User: The target is Erythroferrone-like, from Kryptolebias marmoratus.

Target sequence: ECDRPSRVSTSFSRHLLQDVSVPRRSLQELQLFSMPSDPERSLQRGQTFNSSTGRYTAPLSGFYQFTASLLISGDKVQVRVRDSVRAAICIESLCLNRRSVESVTGAAAAGGTFTILLTGTLYLQQVGEYVSVFVDNATGSSISILRDSQFSGILLGV

Starting minibinder sequence: DDDDDDDYSLRSRQLLRLLREILKKGDIEGYKKINRILKNVPEDDFSPRVRRKIRRTEKEIEEKLKDDPEFKAFMRQ

Structure prediction before any mutation:
């Protein structure tokens, strides 16, 4: 029972460096997040977030809580009843049932500036699976995902 | 795209977009990855209409790549 305690609390928290334009009727994986402010401490915590790709790669299999707070600005609203902006945290770039956390905002909320908050638990079955954030602009207008939008995660348990 | 409101799900649009990119580029490695992933996905994750679109696009990819030796080897498993 006296395994040397590994108290690496695997976690990360990053924000977008620049506004990301998502054209009408298009899907975008968010990329270009901030680097850790303390790379040495980040390495000790076992963080495997690639800031360039926006992908977090799980160092351990287990249950993780992920959160994304996306600040979104729309220029003009062209409204159909089915128009929406969807965001998701997805495993391996595929937003499958039980392998993603999704949130959607209807077209009436797509104008102006608003926030989509995603939070949920995902089971990452294998070491090396990654998660990333997708935004699906299912409206007739371009939207922007504003800089300082955030993406974070933490291992809850194995 | 005007005839399938059931395709509004992010996962359906994302998968179909990936398959179309695989088809456009002749991306054998991308097709192998998608095949492996889809083996573990329950059929009811997609509507019947979306499943038909997926299978149709897979057939187009298989036709485009049918003469590539690497693709043939993959399809034999």

Reply: Every structure and binding effect described here is computed rather than measured, so however plausible, each remains a prediction.

User: What does D5A do in the binder's first helix?

Reply: The design ranks about the same. The binder has no reliable placement on the target with or without this negative charge, so the start remains the running best.

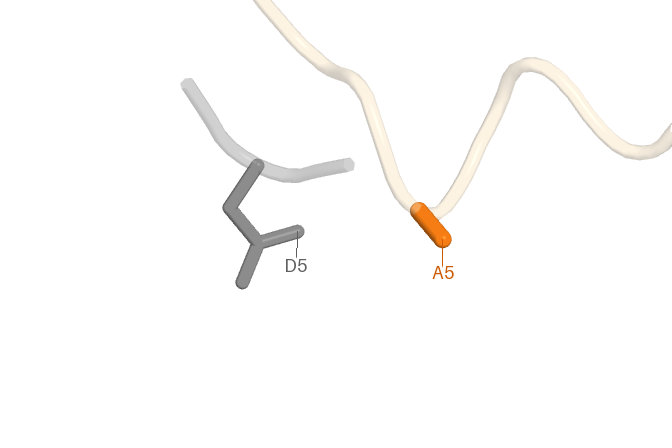
D5A, with the old binder overlaid on the new pose: close-ups show old side chains gray, new ones orange and target residues blue, though here none is near enough to draw. Each close-up shows one of several predicted models, with close polar atoms joined by dashes; a bond that most other predictions lack is treated as absent in the text.

User: And L10I, in the second helix?

Reply: The predicted effect is neutral. Isoleucine only rearranges leucine's hydrophobic bulk, and the binder's placement stays uncertain. The start is retained.

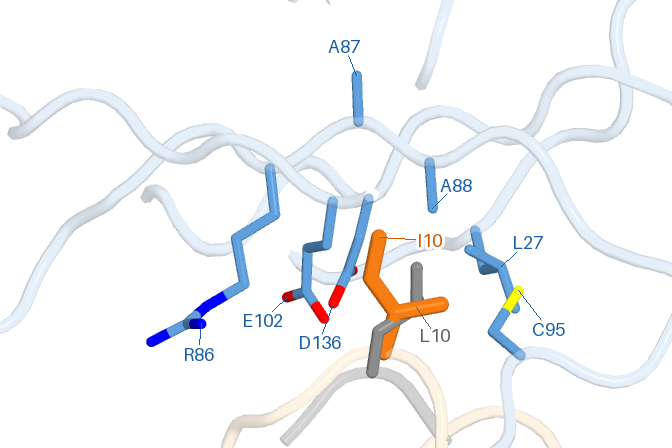
L10I with target L27, A88, C95 and D136.

User: What about R13W+K33M?

Reply: This design ranks lower and is dropped. Positive charges in the second and third helices become hydrophobic groups, but without a trustworthy pose, contacts cannot explain the decline.

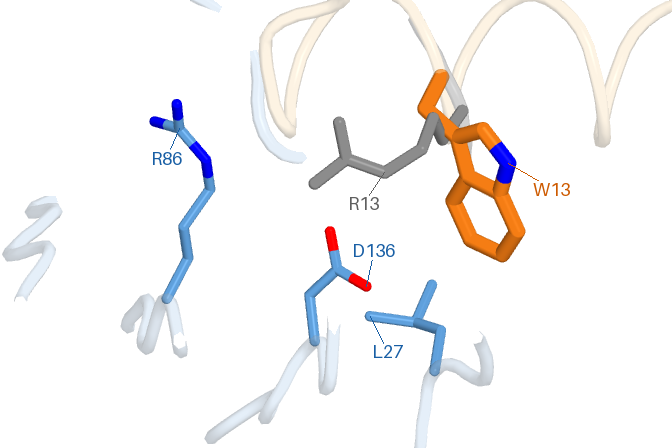
R13W with target L27, R86 and D136.

User: How does L10M fare?

Reply: Predicted affinity rises, and this becomes the running best. The binder now takes a defined position, with M10 nestled against target L27, R86, A88, C95 and D136. Methionine's flexible, unbranched chain probably fits this partly hydrophobic patch better than leucine or isoleucine.

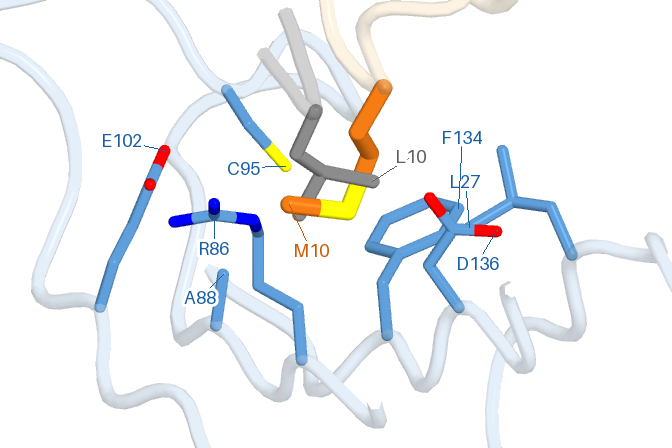
L10M with target L27, R86, A88, C95 and D136.

User: What follows from M10N?

Reply: The modelled interface deteriorates. Asparagine hydrogen-bonds to target D136 but gives up target L27, R86, A88 and C95, and binder R13 loses its salt bridge to D136. A short polar group seems a poor substitute for methionine's packing, so M10 stays.

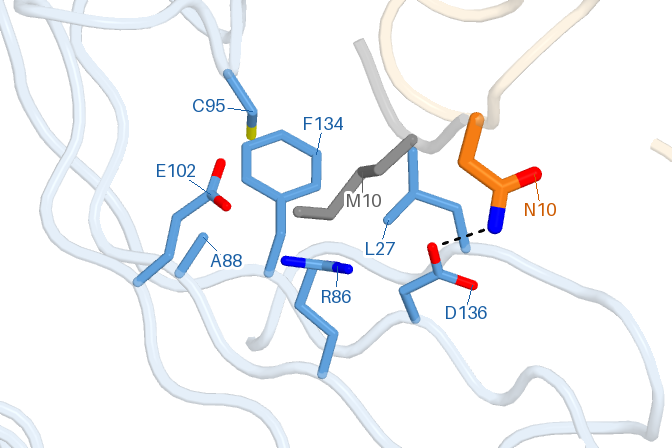
M10N with target L27, R86, A88, C95 and D136.

User: What about D44E+D45G, in a binder loop?

Reply: The design ranks higher and is carried forward. Position 44 makes no lasting contact either way, and glycine forfeits D45's hydrogen bond to target N97. Elsewhere, binder L18 gains target S93 and binder V41 gains target L96. The loop may settle differently, but the local contacts do not explain the gain.

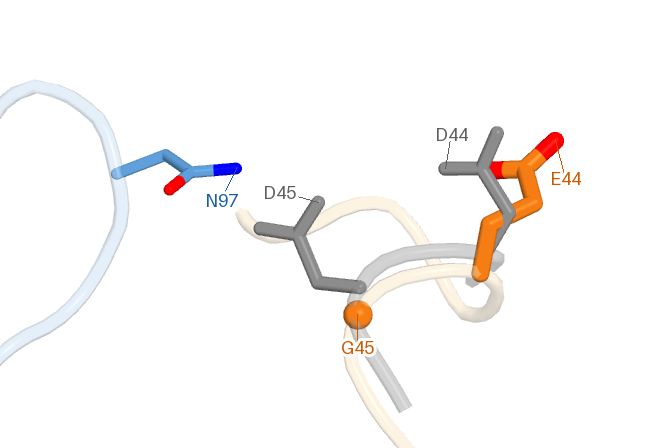
D45G and D44E with target N97.

User: How does R11K+L15R+L18A+F46Y do?

Reply: Predicted affinity falls sharply, and the pose shifts. Binder K11 trades a hydrogen bond to target N97 for a salt bridge to target E102. However, R15 only grazes target L94, where leucine sat firmly, A18 loses target S93, and Y46 loses a faint touch on target L96. Weaker packing along this target loop is a plausible cause, and the set is discarded.

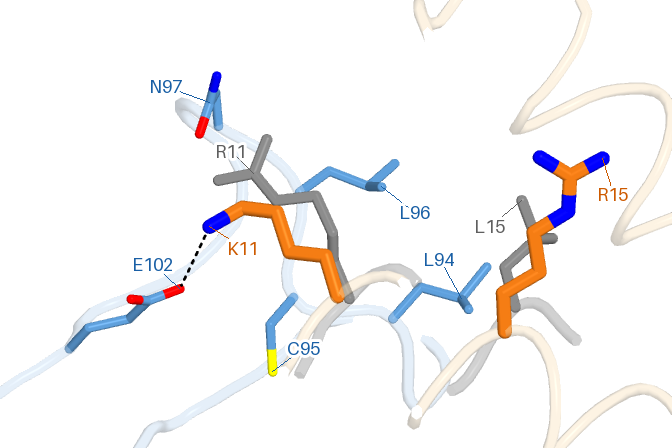
R11K and L15R with target L94, C95, L96, N97 and E102.

User: And R11Q alone?

Reply: It is expected to reduce affinity. Arginine lies against target L96 and hydrogen-bonds to target N97, whereas the shorter glutamine merely brushes target L94, C95 and L96. It apparently finds no substitute partner here, so the running best keeps R11.

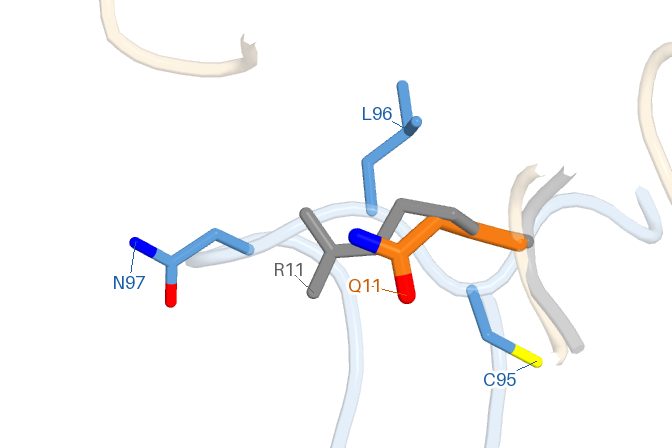
R11Q with target C95, L96 and N97.

User: What does D6E+K33Q do?

Reply: The predicted effect is strongly negative, and the binder's placement becomes uncertain again. Before, binder D6 forms a salt bridge with target R25, and binder K33 with target E92. Glutamate keeps its charge while glutamine does not, which makes K33Q the likelier culprit, though neither is tested alone. Both are dropped.

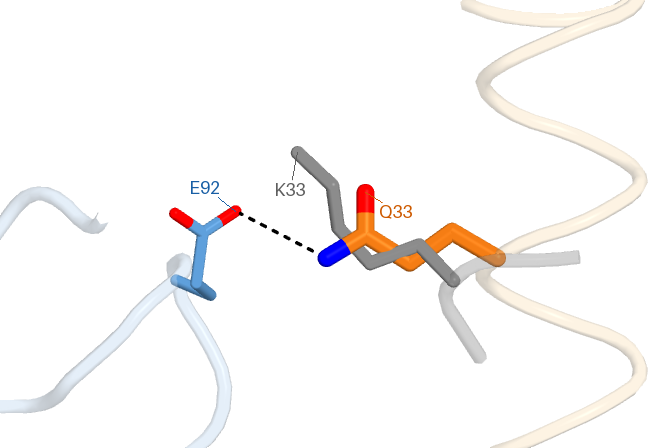
K33Q with target E92.

User: What about R11Q+R13K+L18R?

Reply: This ranks lower and is set aside. Binder Q11 hydrogen-bonds to target E102 and the C95 backbone, K13 preserves the salt bridge to target D136, and R18 reaches the backbone of target E92. These polar contacts may not repay the packing lost between binder positions 11, 15, 18 and 33 and target L96, L94, S93 and E92, respectively.

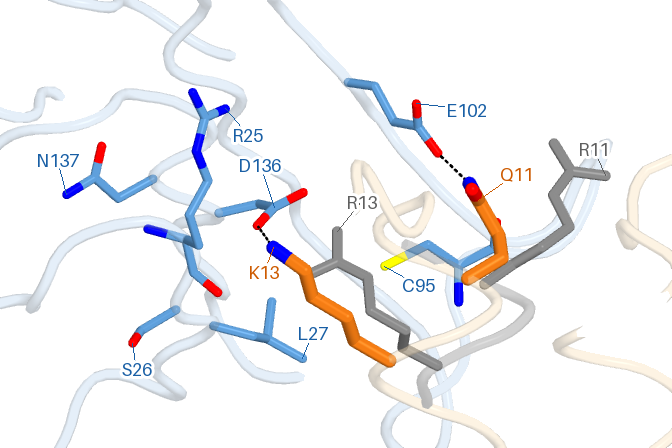
R11Q and R13K with target R25, L27, C95, E102 and D136.

User: How about K33R+I37T+G45D?

Reply: The modelled interface improves, giving a new running best. Binder R33 keeps the salt bridge to target E92, while also hydrogen-bonding to the target's G128 backbone and resting against its Y130. T37 touches target E92 more lightly than isoleucine does, and the restored D45 regains target N97. Arginine's longer reach and additional donors may help, but the credit belongs to the set.

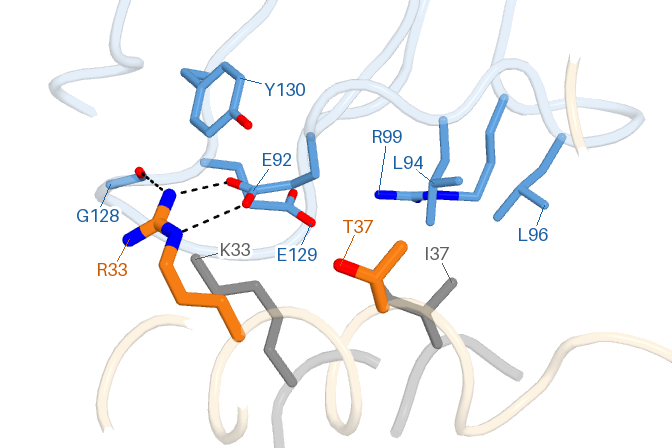
K33R and I37T with target E92, G128 and Y130.

User: What happens with D6A+R11Q+Q14A+L18R?

Reply: Predicted affinity rises, and all four replacements are kept. Binder R18 retains leucine's contacts with target S93 and L94, adds a salt bridge and backbone hydrogen bond to target E92, and hydrogen-bonds to target Y130, despite nearing the positive target R55. Binder E21 now pairs with that R55.

Binder Q11 exchanges target L96 for a hydrogen bond to target E102. A14 still touches target C95 but gives up glutamine's hydrogen bond there and its contacts with target L94 and F134. Position 6 is by now uninvolved. Since R11Q and L18R appear in a lower-ranked design too, context evidently matters: perhaps the small A14 lets the helix sit differently.

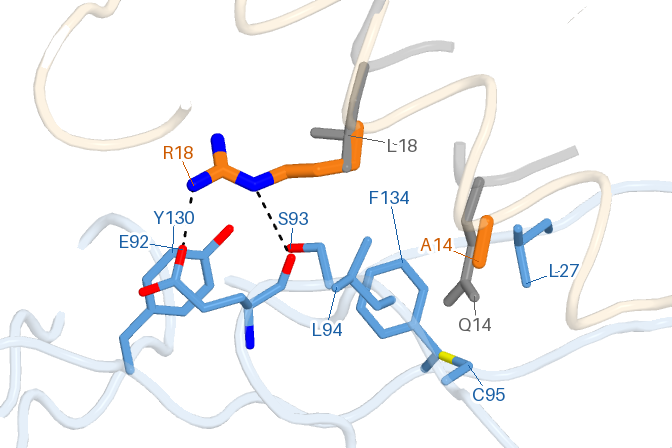
L18R and Q14A with target E92, S93, L94, C95 and Y130.

User: What does E21T do?

Reply: The predicted effect is negative. Short, neutral threonine cannot keep the salt bridge to target R55, and binder R18 loses its packing against target Y130. E21 stays, and its charge may also make R18's closeness to R55 tolerable.

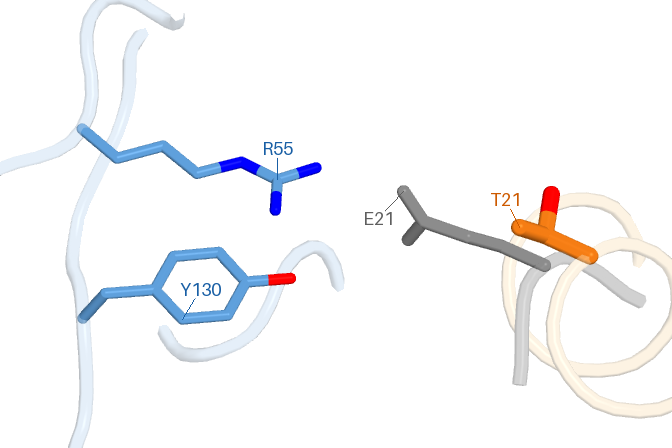
E21T with target R55 and Y130.

User: And Q11E+L15V+R18K+R76A?

Reply: The design ranks lower, leaving the running best unchanged. Binder E11 turns from target E102, a like charge, toward target N97, and the smaller V15 only skims target L94. K18 remains near target R55 but loses arginine's bonds to target E92 and Y130, while binder E21's salt bridge disappears. Position 76 makes no lasting contact. Positive charge alone seems insufficient at 18, though the other replacements may contribute.

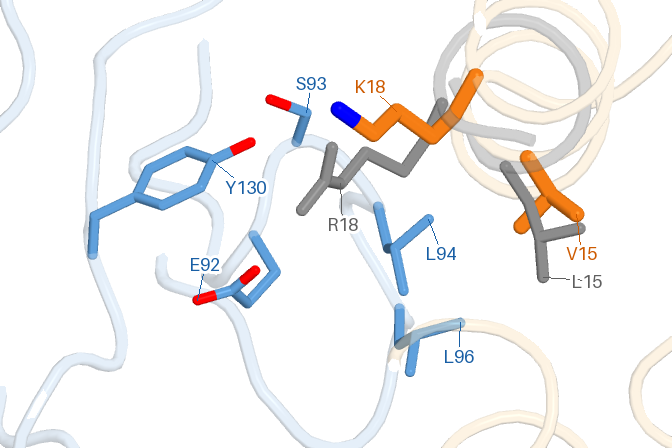
R18K and L15V with target E92, S93, L94 and Y130.

User: What about M10Y+Q11I+A14G+T37V?

Reply: The modelled interface deteriorates markedly, so none is kept. Binder Y10 touches target R86 and C95 in place of A88 and E102. I11 and V37 gain packing but cannot hydrogen-bond to target E102 and Q125, respectively. G14 loses alanine's hold on target C95, and glycine may also loosen the helix. The blame cannot be divided among them.

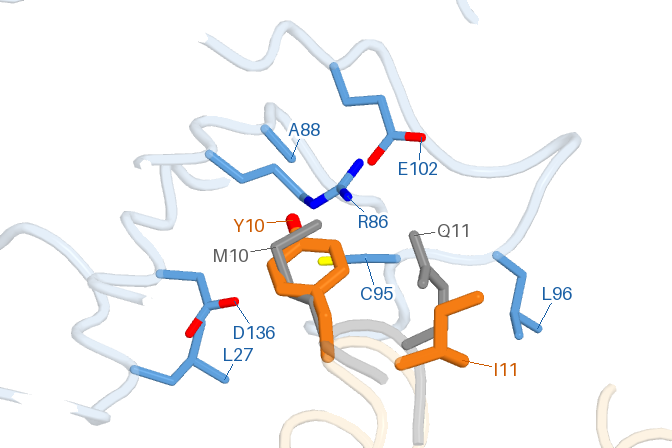
M10Y and Q11I with target L27, A88, L96, E102 and D136.

User: How does R17M+R18L+T37Q fare?

Reply: It is expected to reduce affinity and is not adopted. Binder M17 swaps a salt bridge to target E29 for contact with target L27 and F134. L18 keeps target S93 and L94 but loses E92 and Y130, and binder E21 parts from target R55. Q37 hydrogen-bonds to target R99 and E129 instead of Q125. The new contacts apparently fail to make up for the lost charge pairs.

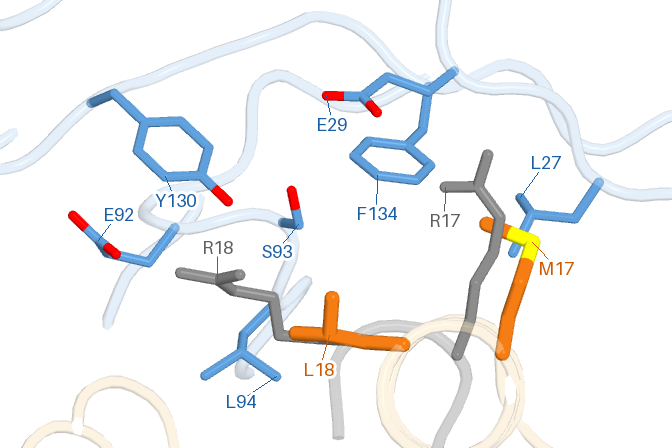
R18L and R17M with target L27, E29, E92, Y130 and F134.

User: What about M10I+R33K?

Reply: Predicted affinity falls, so M10 and R33 remain. Branched I10 contacts target R86 and C95 rather than A88 and E102. K33 keeps the salt bridge to target E92, but the backbone hydrogen bond with target Q126 goes, as do binder R18's bonds to target E92 and Y130. Even conservative replacements appear able to disturb neighboring contacts.

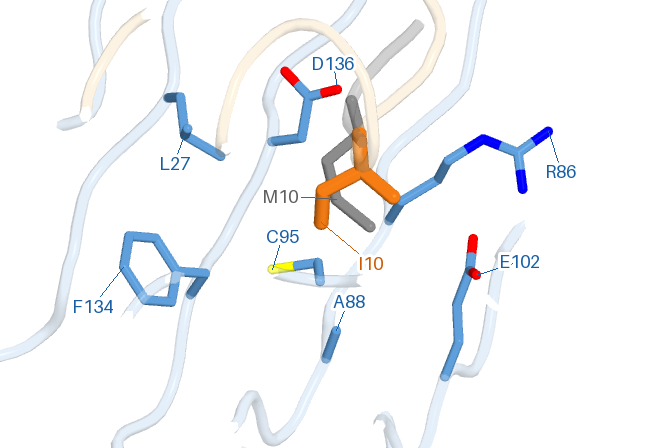
M10I with target L27, R86, A88, C95 and E102.

User: And A14I+I34V?

Reply: This design ranks far lower and is dropped. Binder I14 adds target L27, S93 and F134 to alanine's contact with C95. V34, in the third helix, keeps target L94 but loses E92, and binder R33 loses its bond with target Q126. Branched bulk at 14 may wedge the helix out of position despite the added contacts, though the shorter side chain at 34 could also matter.

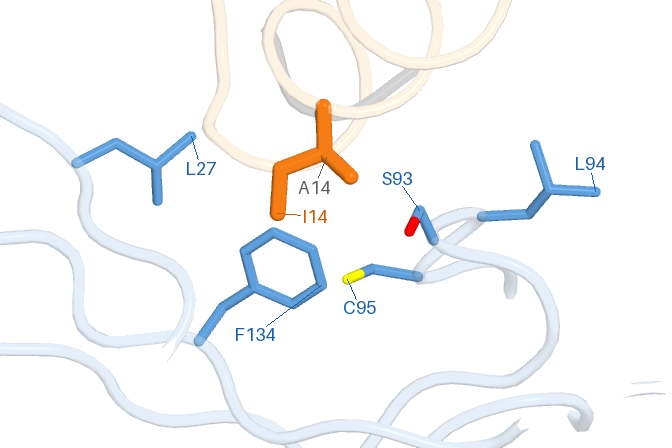
A14I with target L27, S93, C95 and F134.

User: Which design is best overall, and what does this target want?

Reply: The best carries D6A+L10M+R11Q+Q14A+L18R+K33R+I37T+D44E. It ranks far above the start and has a confidently predicted interface.

Final sequence: DDDDDADYSMQSRALLRRLREILKKGDIEGYKRINRTLKNVPEEDFSPRVRRKIRRTEKEIEEKLKDDPEFKAFMRQ

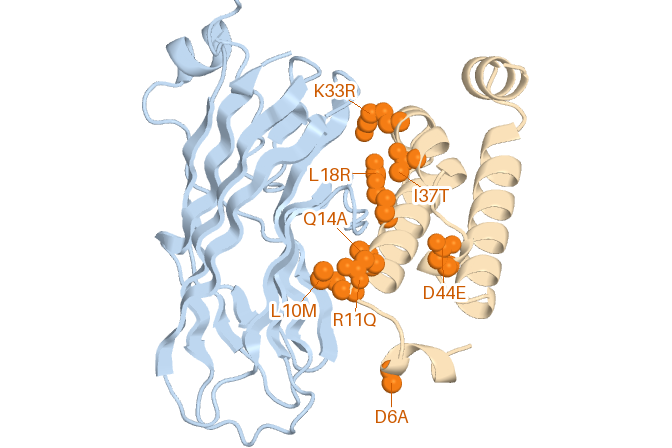
The final complex, with the target pale blue, the binder pale orange and side chains that differ from the start as orange spheres.

The predictions favor a second helix anchored by flexible methionine at binder position 10, against target L27 and A88. Alanine at 14 sits against target C95, while hydrophobic binder residues cover the adjoining loop: L15 and I34 on target L94, and V41 and F46 on target L96.

Around that packing, they favor complementary charges: binder R13 with target D136, R17 with target E29, both R18 and R33 with target E92, and E21 with target R55. Binder Q11 and T37 supply hydrogen bonds to target E102 and Q125, although glutamine at 11 is favored only in combination.

The clearest things to avoid are a short polar residue at binder position 10 and loss of the acid at 21. Evidence from combined replacements also argues against branched or aromatic residues at 10, glycine or isoleucine at 14, smaller side chains at 15 and 34, and giving up the arginines at 17, 18 and 33.